Side-chain replacements in a minibinder against a Streptomyces nuclear transport factor 2 family protein

Target sequence: MTTYATEPRLGTDRTALYVEVQQFYARQVRLLDDLRAEEFAATFTADGVFAPSPGIPPARGREAIAAELRAAHVRRFGTEPVRRRHWYNMLSVDPGPDDSLITHYYTLVMVSRPWDPVPVVSPSSVVEDVLVYEGGELRTRERRVTPDHQSF

Starting binder sequence: MAGLTLDELRRLYSRSEYRHQIFVENVGDPEAHARALELIQKVKAAFAEIIREIGKGLTPEEYARKAAVAYAAMVELAEYMERVYERLRRQ

This is the structural model for those sequences.
């Protein structure tokens, strides 16, 4: 077997594919925002790579990705009551090698605290993902995040 | 020292936290990270005390004293980070 990409939706129906990727991100981002670290990591491939910033070593594999999500939150916020909400915009989906999908999108991360009705943007970023199908399900193989303040 | 409203103090706290995060992401010096961590922890502790005590009823005088402590901690952190940036610019 050469690929999982025998299904028409890879490169044959761009509108349906775009909607499918949007639905995948809608589910995945809720796991991220709710700090459901093991479930979030399960949306990556077993060898998945998460590069959260150019200055931070990538987390490789589901265990490392889950650990990094939890650790990064604690390092920044400790036990402080915060809500982070990732807003994804300007999504593009293009064919990649071996039936992968290359996606690009902007993110705004809104940080809200219970005592302040005005959220803070922290950060604004560009993201590139490589998505693949495993067993008929979309998974993230690689995510590379470049916060805007680090792209100069 | 300015008479900061709670809303102003909240905004300054959020700014301090974000600027510290940027500092951590852009400065590769472990010693600078450790010192900046100590300083942001002072900011967070001072601010958390204010938030806890508001529910118990702070007098205006008590609020002003606690806000001054929090503000001084924010200034100390900002000045430290600026000194590190200045040092790095000379290299």
């Amino acid at each position: 077997m050469t690929t999982y990409a025998t299904e028409p939706r890879l490169g044959t129906d761009r509108t349906a594919l775009y909607v499918e990727v949007q639905q995948f991100y809608a589910r995945q981002v809720r796991l991220l925002d709710d700090l459901r670290a093991e479930e979030f990591a399960a949306t990556f491939t077993a060898d998945g790579v998460f590069a959260p910033s150019p200055g931070i070593p990538p987390a490789r594999g589901r265990e490392a990705i889950a650990a990094e999500l939890r650790a990064a939150h604690v390092r920044r916020f400790g036990t402080e009551p915060v809500r982070r909400r990732h807003w994804y915009n300007m999504l593009s989906v293009d064919p990649g090698p071996d039936d992968s999908l290359i996606t690009h999108y902007y993110t705004l991360v809104m940080v809200s605290r219970p005592w302040d009705p005005v959220p803070v943007v922290s950060p604004s970023s560009v993201v590139e993902d490589v998505l693949v199908y495993e067993g008929g399900e979309l998974r993230t193989r690689e995510r590379r995040v470049t916060p805007d303040h680090q792209s100069f | 020292m300015a008479g900061l409203t709670l809303d102003e103090l909240r905004r300054l706290y959020s700014r301090s936290e974000y600027r510290h995060q940027i500092f951590v992401e852009n400065v590769g010096d472990p010693e600078a990270h450790a010192r900046a961590l100590e300083l942001i922890q002072k900011v967070k502790a001072a601010f958390a005390e204010i938030i806890r005590e508001i529910g118990k009823g702070l007098t205006p005088e008590e609020y002003a004293r606690k806000a001054a402590v929090a503000y001084a901690a924010m200034v100390e952190l900002a000045e430290y980070m600026e000194r590190v940036y200045e040092r790095l610019r000379r290299q």

The site on the target, a nuclear transport factor 2 family protein, comprised a helical stretch from V74 to F77 and several loops. It offered charged side chains (R75, R76, E80, R113, D116), nonpolar surfaces (I56, F77, W115, V118, V120, P123) and polar groups (S122, H149, Q150). All structures and effects on binding described here were computed, and none was measured in an experiment. Each design was made from, and compared with, the parent sequence, meaning the best version of the 91-residue binder up to that point.

The first design combined R10G, Y13A and S14N in helix 1. The starting binder could not be placed reliably on the target, so the original contacts were unknown. The variant ranked lower and was set aside. Its placement was also uncertain, leaving no structural explanation.

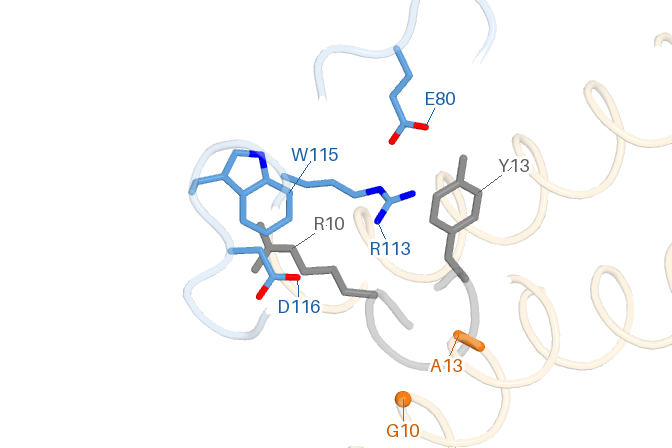
Binder replacements Y13A and R10G near target E80, R113, W115 and D116, with old side chains gray, new ones orange and target residues blue. Dashes in these pictures mark polar contacts in a single prediction; only those that persist from model to model count as bonds in the text.

Q21E exchanged a helix 1 amide, again with undefined contacts, for an acid of similar size. Predicted binding was essentially unchanged, and Q21 stayed. The model still did not settle on a binding arrangement.

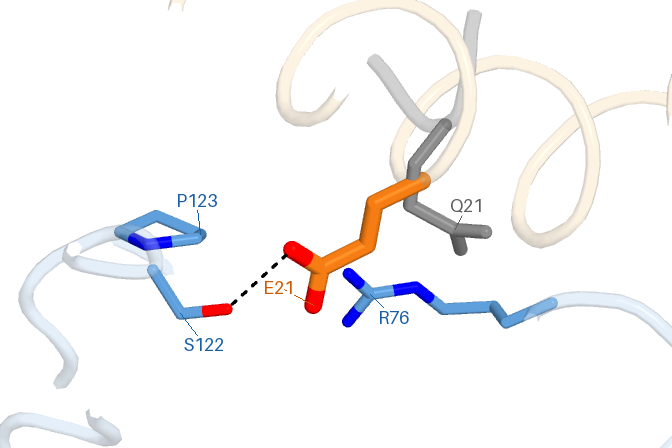
Binder replacement Q21E with target R76, S122 and P123.

S14Q lengthened a small polar residue of helix 1 whose partners were likewise unknown. This replacement was predicted to improve binding and entered the parent sequence. The binder now took up a defined position, with Q14 hydrogen-bonded to the backbone of target P119. Glutamine probably spanned a gap that serine was too short to bridge.

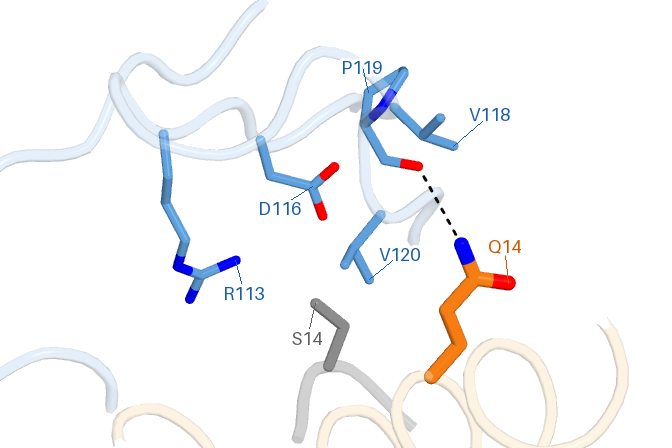
Binder replacement S14Q beside target V118, P119 and V120.

In helix 2, I51F put an aromatic ring in place of an isoleucine that only grazed target W115. The modelled interaction became much weaker, and I51 was retained. The variant had no dependable placement; one possibility is that the ring was too bulky to sit beside the tryptophan.

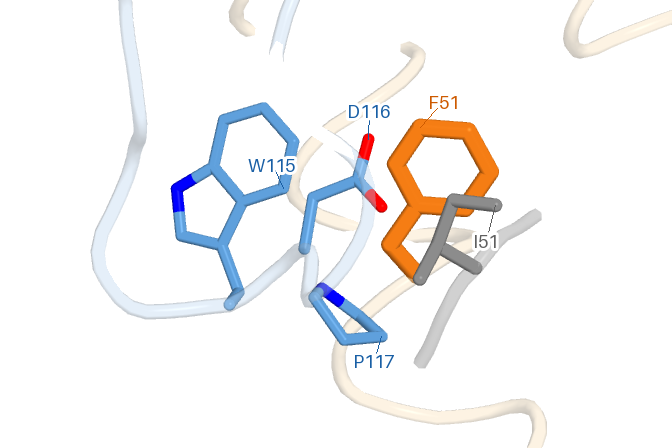
Binder replacement I51F near target W115, D116 and P117.

The next design carried R10W, H33Q and R52N. Binder R10 had formed a salt bridge with target D116 and rested against V118, while binder H33 had lain against target R75 and binder R52 had no consistent partner. The predicted effect was strongly negative, and the set was dropped. The complex was no longer well defined. Loss of the salt bridge may have contributed, although the three effects could not be separated.

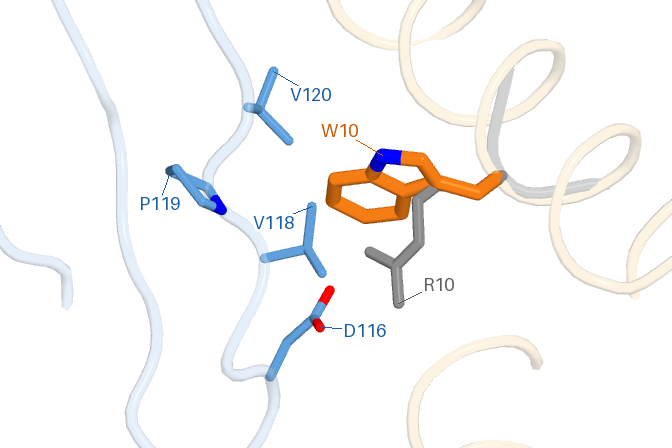
Binder replacement R10W, overlaid on the parent's pose, with target D116, V118, P119 and V120.

L37I altered a helix 2 leucine that sat against target F77 and G78. It was predicted to impair binding and was not kept. No reliable arrangement emerged. Isoleucine is similarly hydrophobic but branches closer to the backbone, so shape or the greater helix preference of leucine may have mattered.

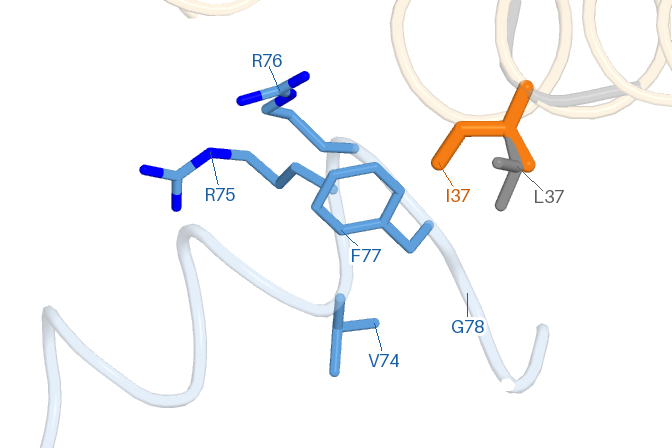
Binder replacement L37I, superimposed on the parent's pose, beside target residues V74 to G78.

K44R changed a helix 2 lysine that formed a salt bridge with target E80 and lay against the like-charged target R113. This design ranked far higher and became the parent sequence. Arginine preserved those contacts and added a hydrogen bond to the backbone of target R76. Its guanidinium group can donate hydrogen bonds in several directions, which likely let it hold the acid and the backbone together.

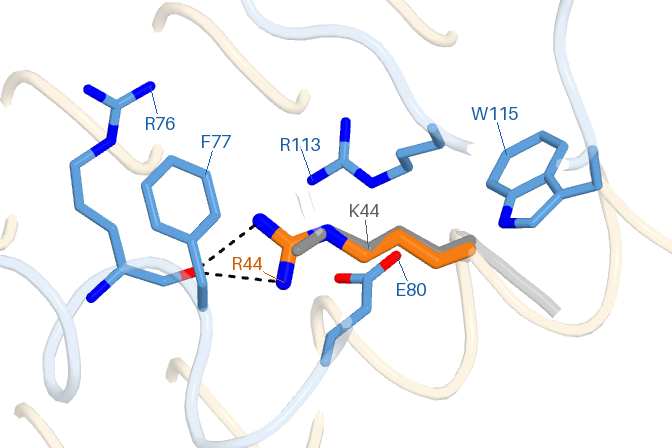
Binder replacement K44R among target R76, E80 and R113.

I22V, V24I and L37R were introduced together, at residues that had contacted target H149, R75 and the F77–G78 pair, respectively. The combination was predicted to diminish binding and was discarded. Binder V22 still met target H149, and binder I24 reached target R76 as well as R75, but R37 only brushed target V74, R75 and G78. Binder E25 also traded its contact with target I56 for a hydrogen bond to H149. Lost leucine packing was a plausible cause, though it was not isolated.

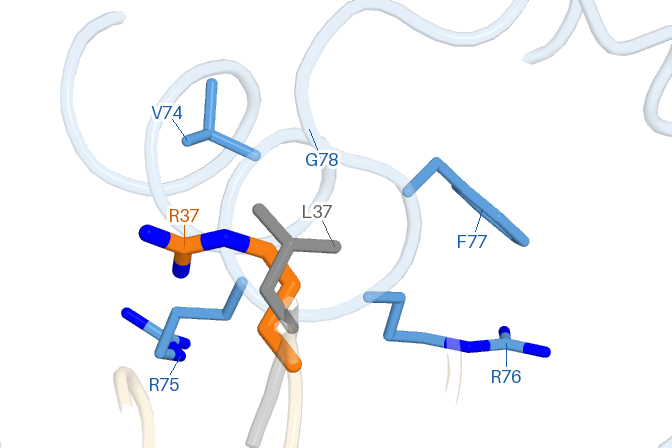
Binder replacement L37R alongside target V74, R75, F77 and G78.

R44E reversed the charge of the arginine that engaged target E80, R113 and the R76 backbone. The modelled interaction weakened, so R44 remained. The glutamate formed a salt bridge with target R113, and binder Y13 gained contact with target W115. These gains apparently did not make up for the lost bonds to target E80 and R76.

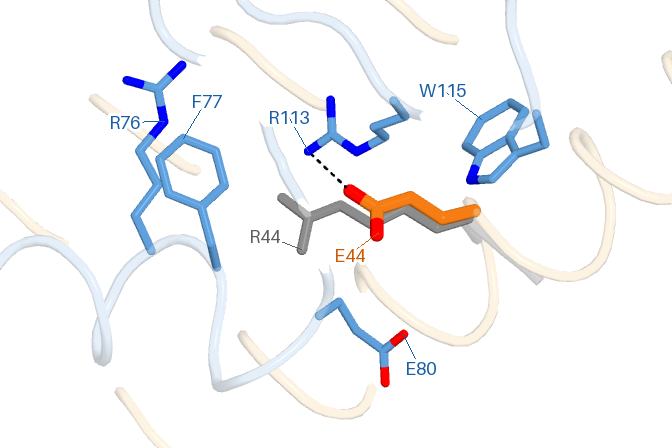
Binder replacement R44E with target R76, E80, R113 and W115.

Another design combined E17L, Q21H and V24Q along helix 1. Binder E17 had paired with target R113 and touched V120; binder Q21 had hydrogen-bonded to target R76 and S122 and touched P123; binder V24 had rested on target R75. The design ranked far lower and was not carried forward. Its position on the target was unresolved. Removing a salt bridge and a hydrogen-bonding amide at once was probably costly, but no single replacement could be blamed.

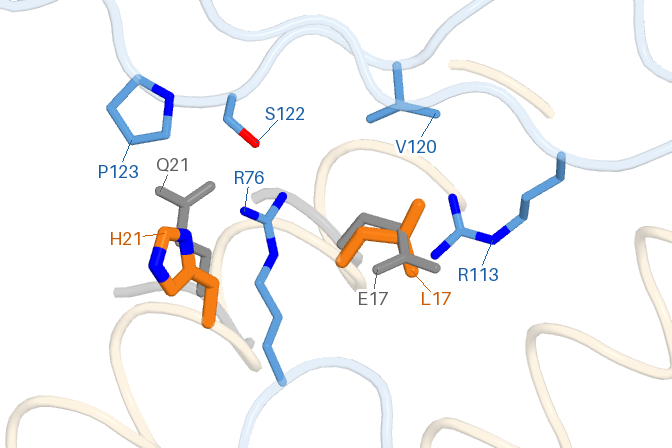
Binder replacements Q21H and E17L near target R76, R113, V120 and S122.

Y18V, Q21E and E25D came next on the same helix. Y18 had leaned on target P123, Q21 had bonded to target R76 and S122, and E25 had lain against target I56. Together they were predicted to boost binding, and all three joined the parent sequence. V18 and D25 kept the same partners with smaller side chains, while E21 formed a salt bridge with target R76 and preserved the bond to S122. Binder I22 additionally reached target P123. Closer packing or the new charge pair could have helped, but Q21E alone had been neutral in the starting binder, and the credit could not be assigned.

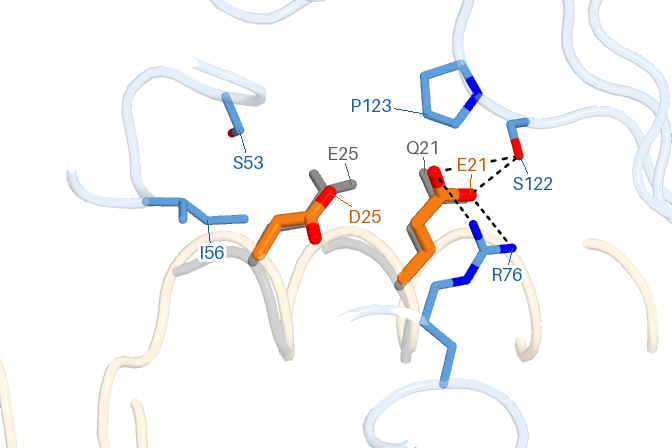
Binder replacements Q21E and E25D with target I56, R76, S122 and P123.

R44K restored lysine where arginine linked target E80 and the R76 backbone. It was predicted to impair binding severely, and arginine was kept. Lysine maintained the salt bridge and the contact with target R113 but lacked the backbone hydrogen bond, and binder I51 lost its packing against target W115. Positive charge alone therefore seemed insufficient; the backbone bond distinguished arginine from both lysine and glutamate.

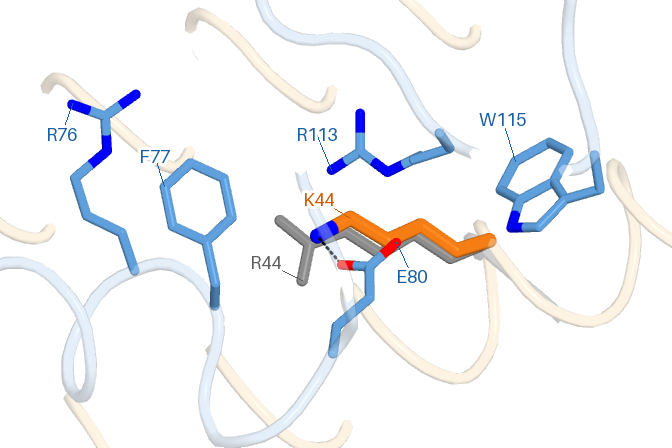
Binder replacement R44K beside target R76, E80, R113 and W115.

E21K placed a positive charge where glutamate paired with target R76 and hydrogen-bonded to S122. The predicted effect was roughly neutral, and the parent sequence stood. Lysine lay along target R76, S122 and P123 despite the neighbouring like charge. Packing by its long side chain may have offset the lost polar bonds, or the salt bridge may have contributed little to begin with.

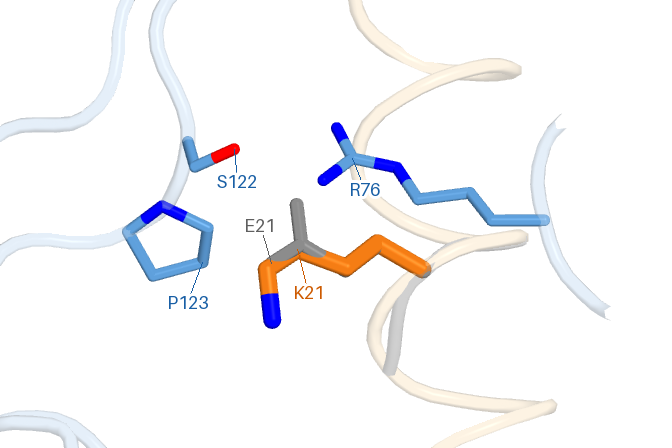
Binder replacement E21K near target R76, S122 and P123.

R10N substituted a short, neutral amide for the arginine that paired with target D116 and covered V118. The variant ranked lower and was not adopted. Asparagine made only glancing contact with target V118, although binder Q14 gained packing against target V120. The loss of both reach and charge was the likely cause.

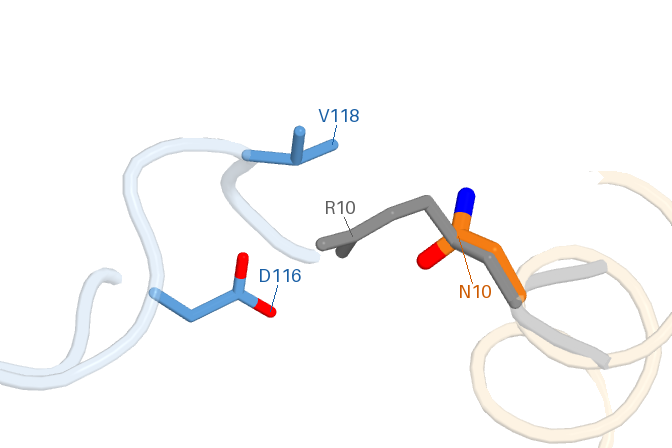
Binder replacement R10N with target D116 and V118.

R10L put a purely nonpolar side chain in place of the same arginine, facing target D116 and V118. The modelled interaction grew far weaker, and the replacement was rejected. Leucine made no persistent contact with the target. It could offer nothing to the aspartate and apparently did not reach the valine.

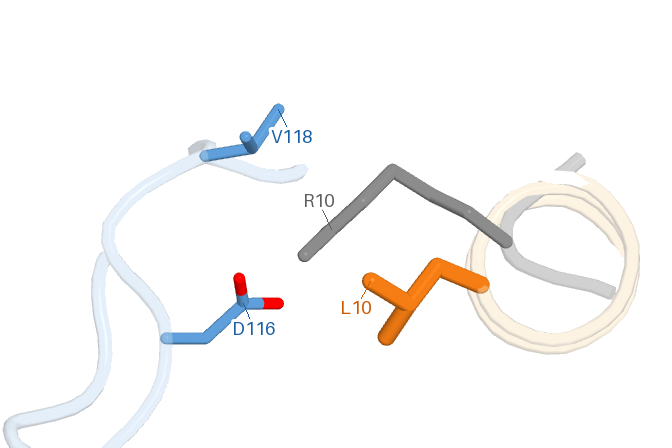
Binder replacement R10L beside target D116 and V118.

With R10Y, a polar aromatic residue replaced the arginine next to target D116 and V118. The predicted effect was negative, and R10 again stayed. Tyrosine touched both residues and hydrogen-bonded to the aspartate, while binder D25 picked up contact with target S53. A neutral hydrogen bond appeared to be an incomplete substitute for the salt bridge.

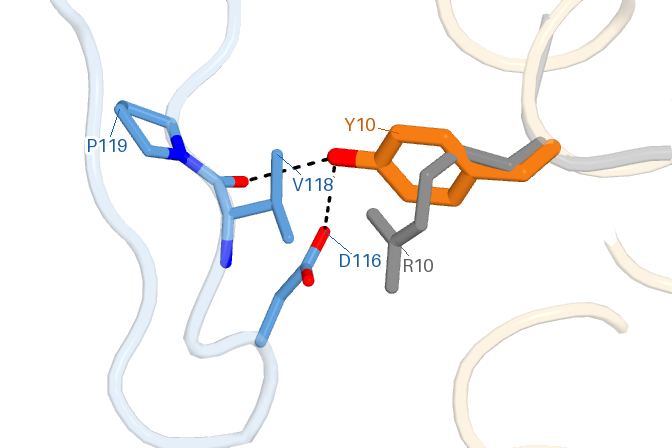
Binder replacement R10Y near target D116, V118 and P119.

I51V trimmed one carbon from the helix 2 isoleucine resting on target W115. The design ranked about level with the parent sequence, which was retained. Valine still met the tryptophan, suggesting that a smaller branched side chain served equally well.

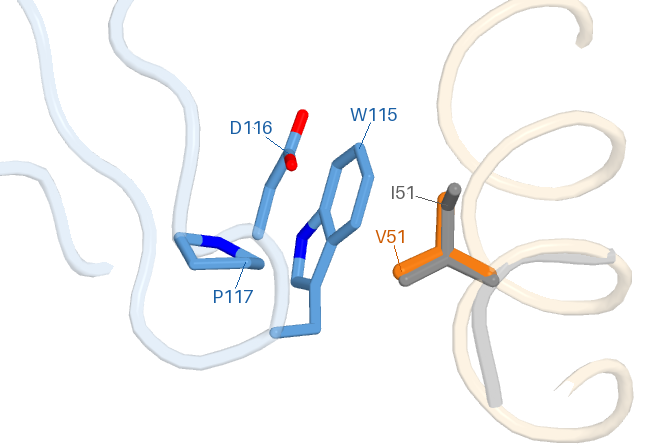
Binder replacement I51V with target W115, D116 and P117.

The best design overall carried S14Q, Y18V, Q21E, E25D and K44R. It ranked far higher than the starting binder, and its interface was predicted with confidence.

Final binder sequence: MAGLTLDELRRLYQRSEVRHEIFVDNVGDPEAHARALELIQKVRAAFAEIIREIGKGLTPEEYARKAAVAYAAMVELAEYMERVYERLRRQ

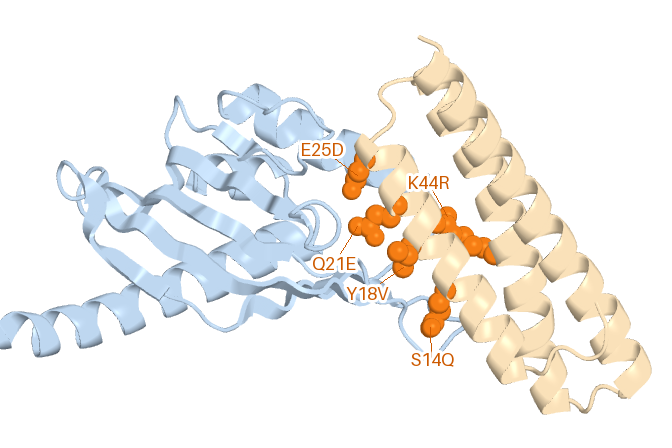
The whole final complex, with the target pale blue, the binder pale orange and side chains that differ from the start as orange spheres.

The predictions favored a binder whose long polar side chains reached both the charges and the backbone of this target. The clearest preferences were for arginine at binder position 44, linking target E80 to the R76 backbone, arginine at position 10, pairing with target D116, and glutamine at position 14, bonding to the target P119 backbone. Binder E17 paired with target R113 and binder N26 hydrogen-bonded to target Q150, but neither was tested alone.

Around these anchors, the favored design packed L37 against target F77, V18 and I22 against target P123, H20 and V24 against target R76, and D25 against target I56. Binder F47, A48, I51 and R52 gathered around target W115, with isoleucine or valine acceptable at position 51. Binder position 21 tolerated either charge, so a modelled salt bridge was not in itself a sign of importance. The predictions argued against lysine or glutamate at position 44, neutral residues (especially leucine) at position 10, isoleucine and possibly arginine at position 37, and phenylalanine at position 51.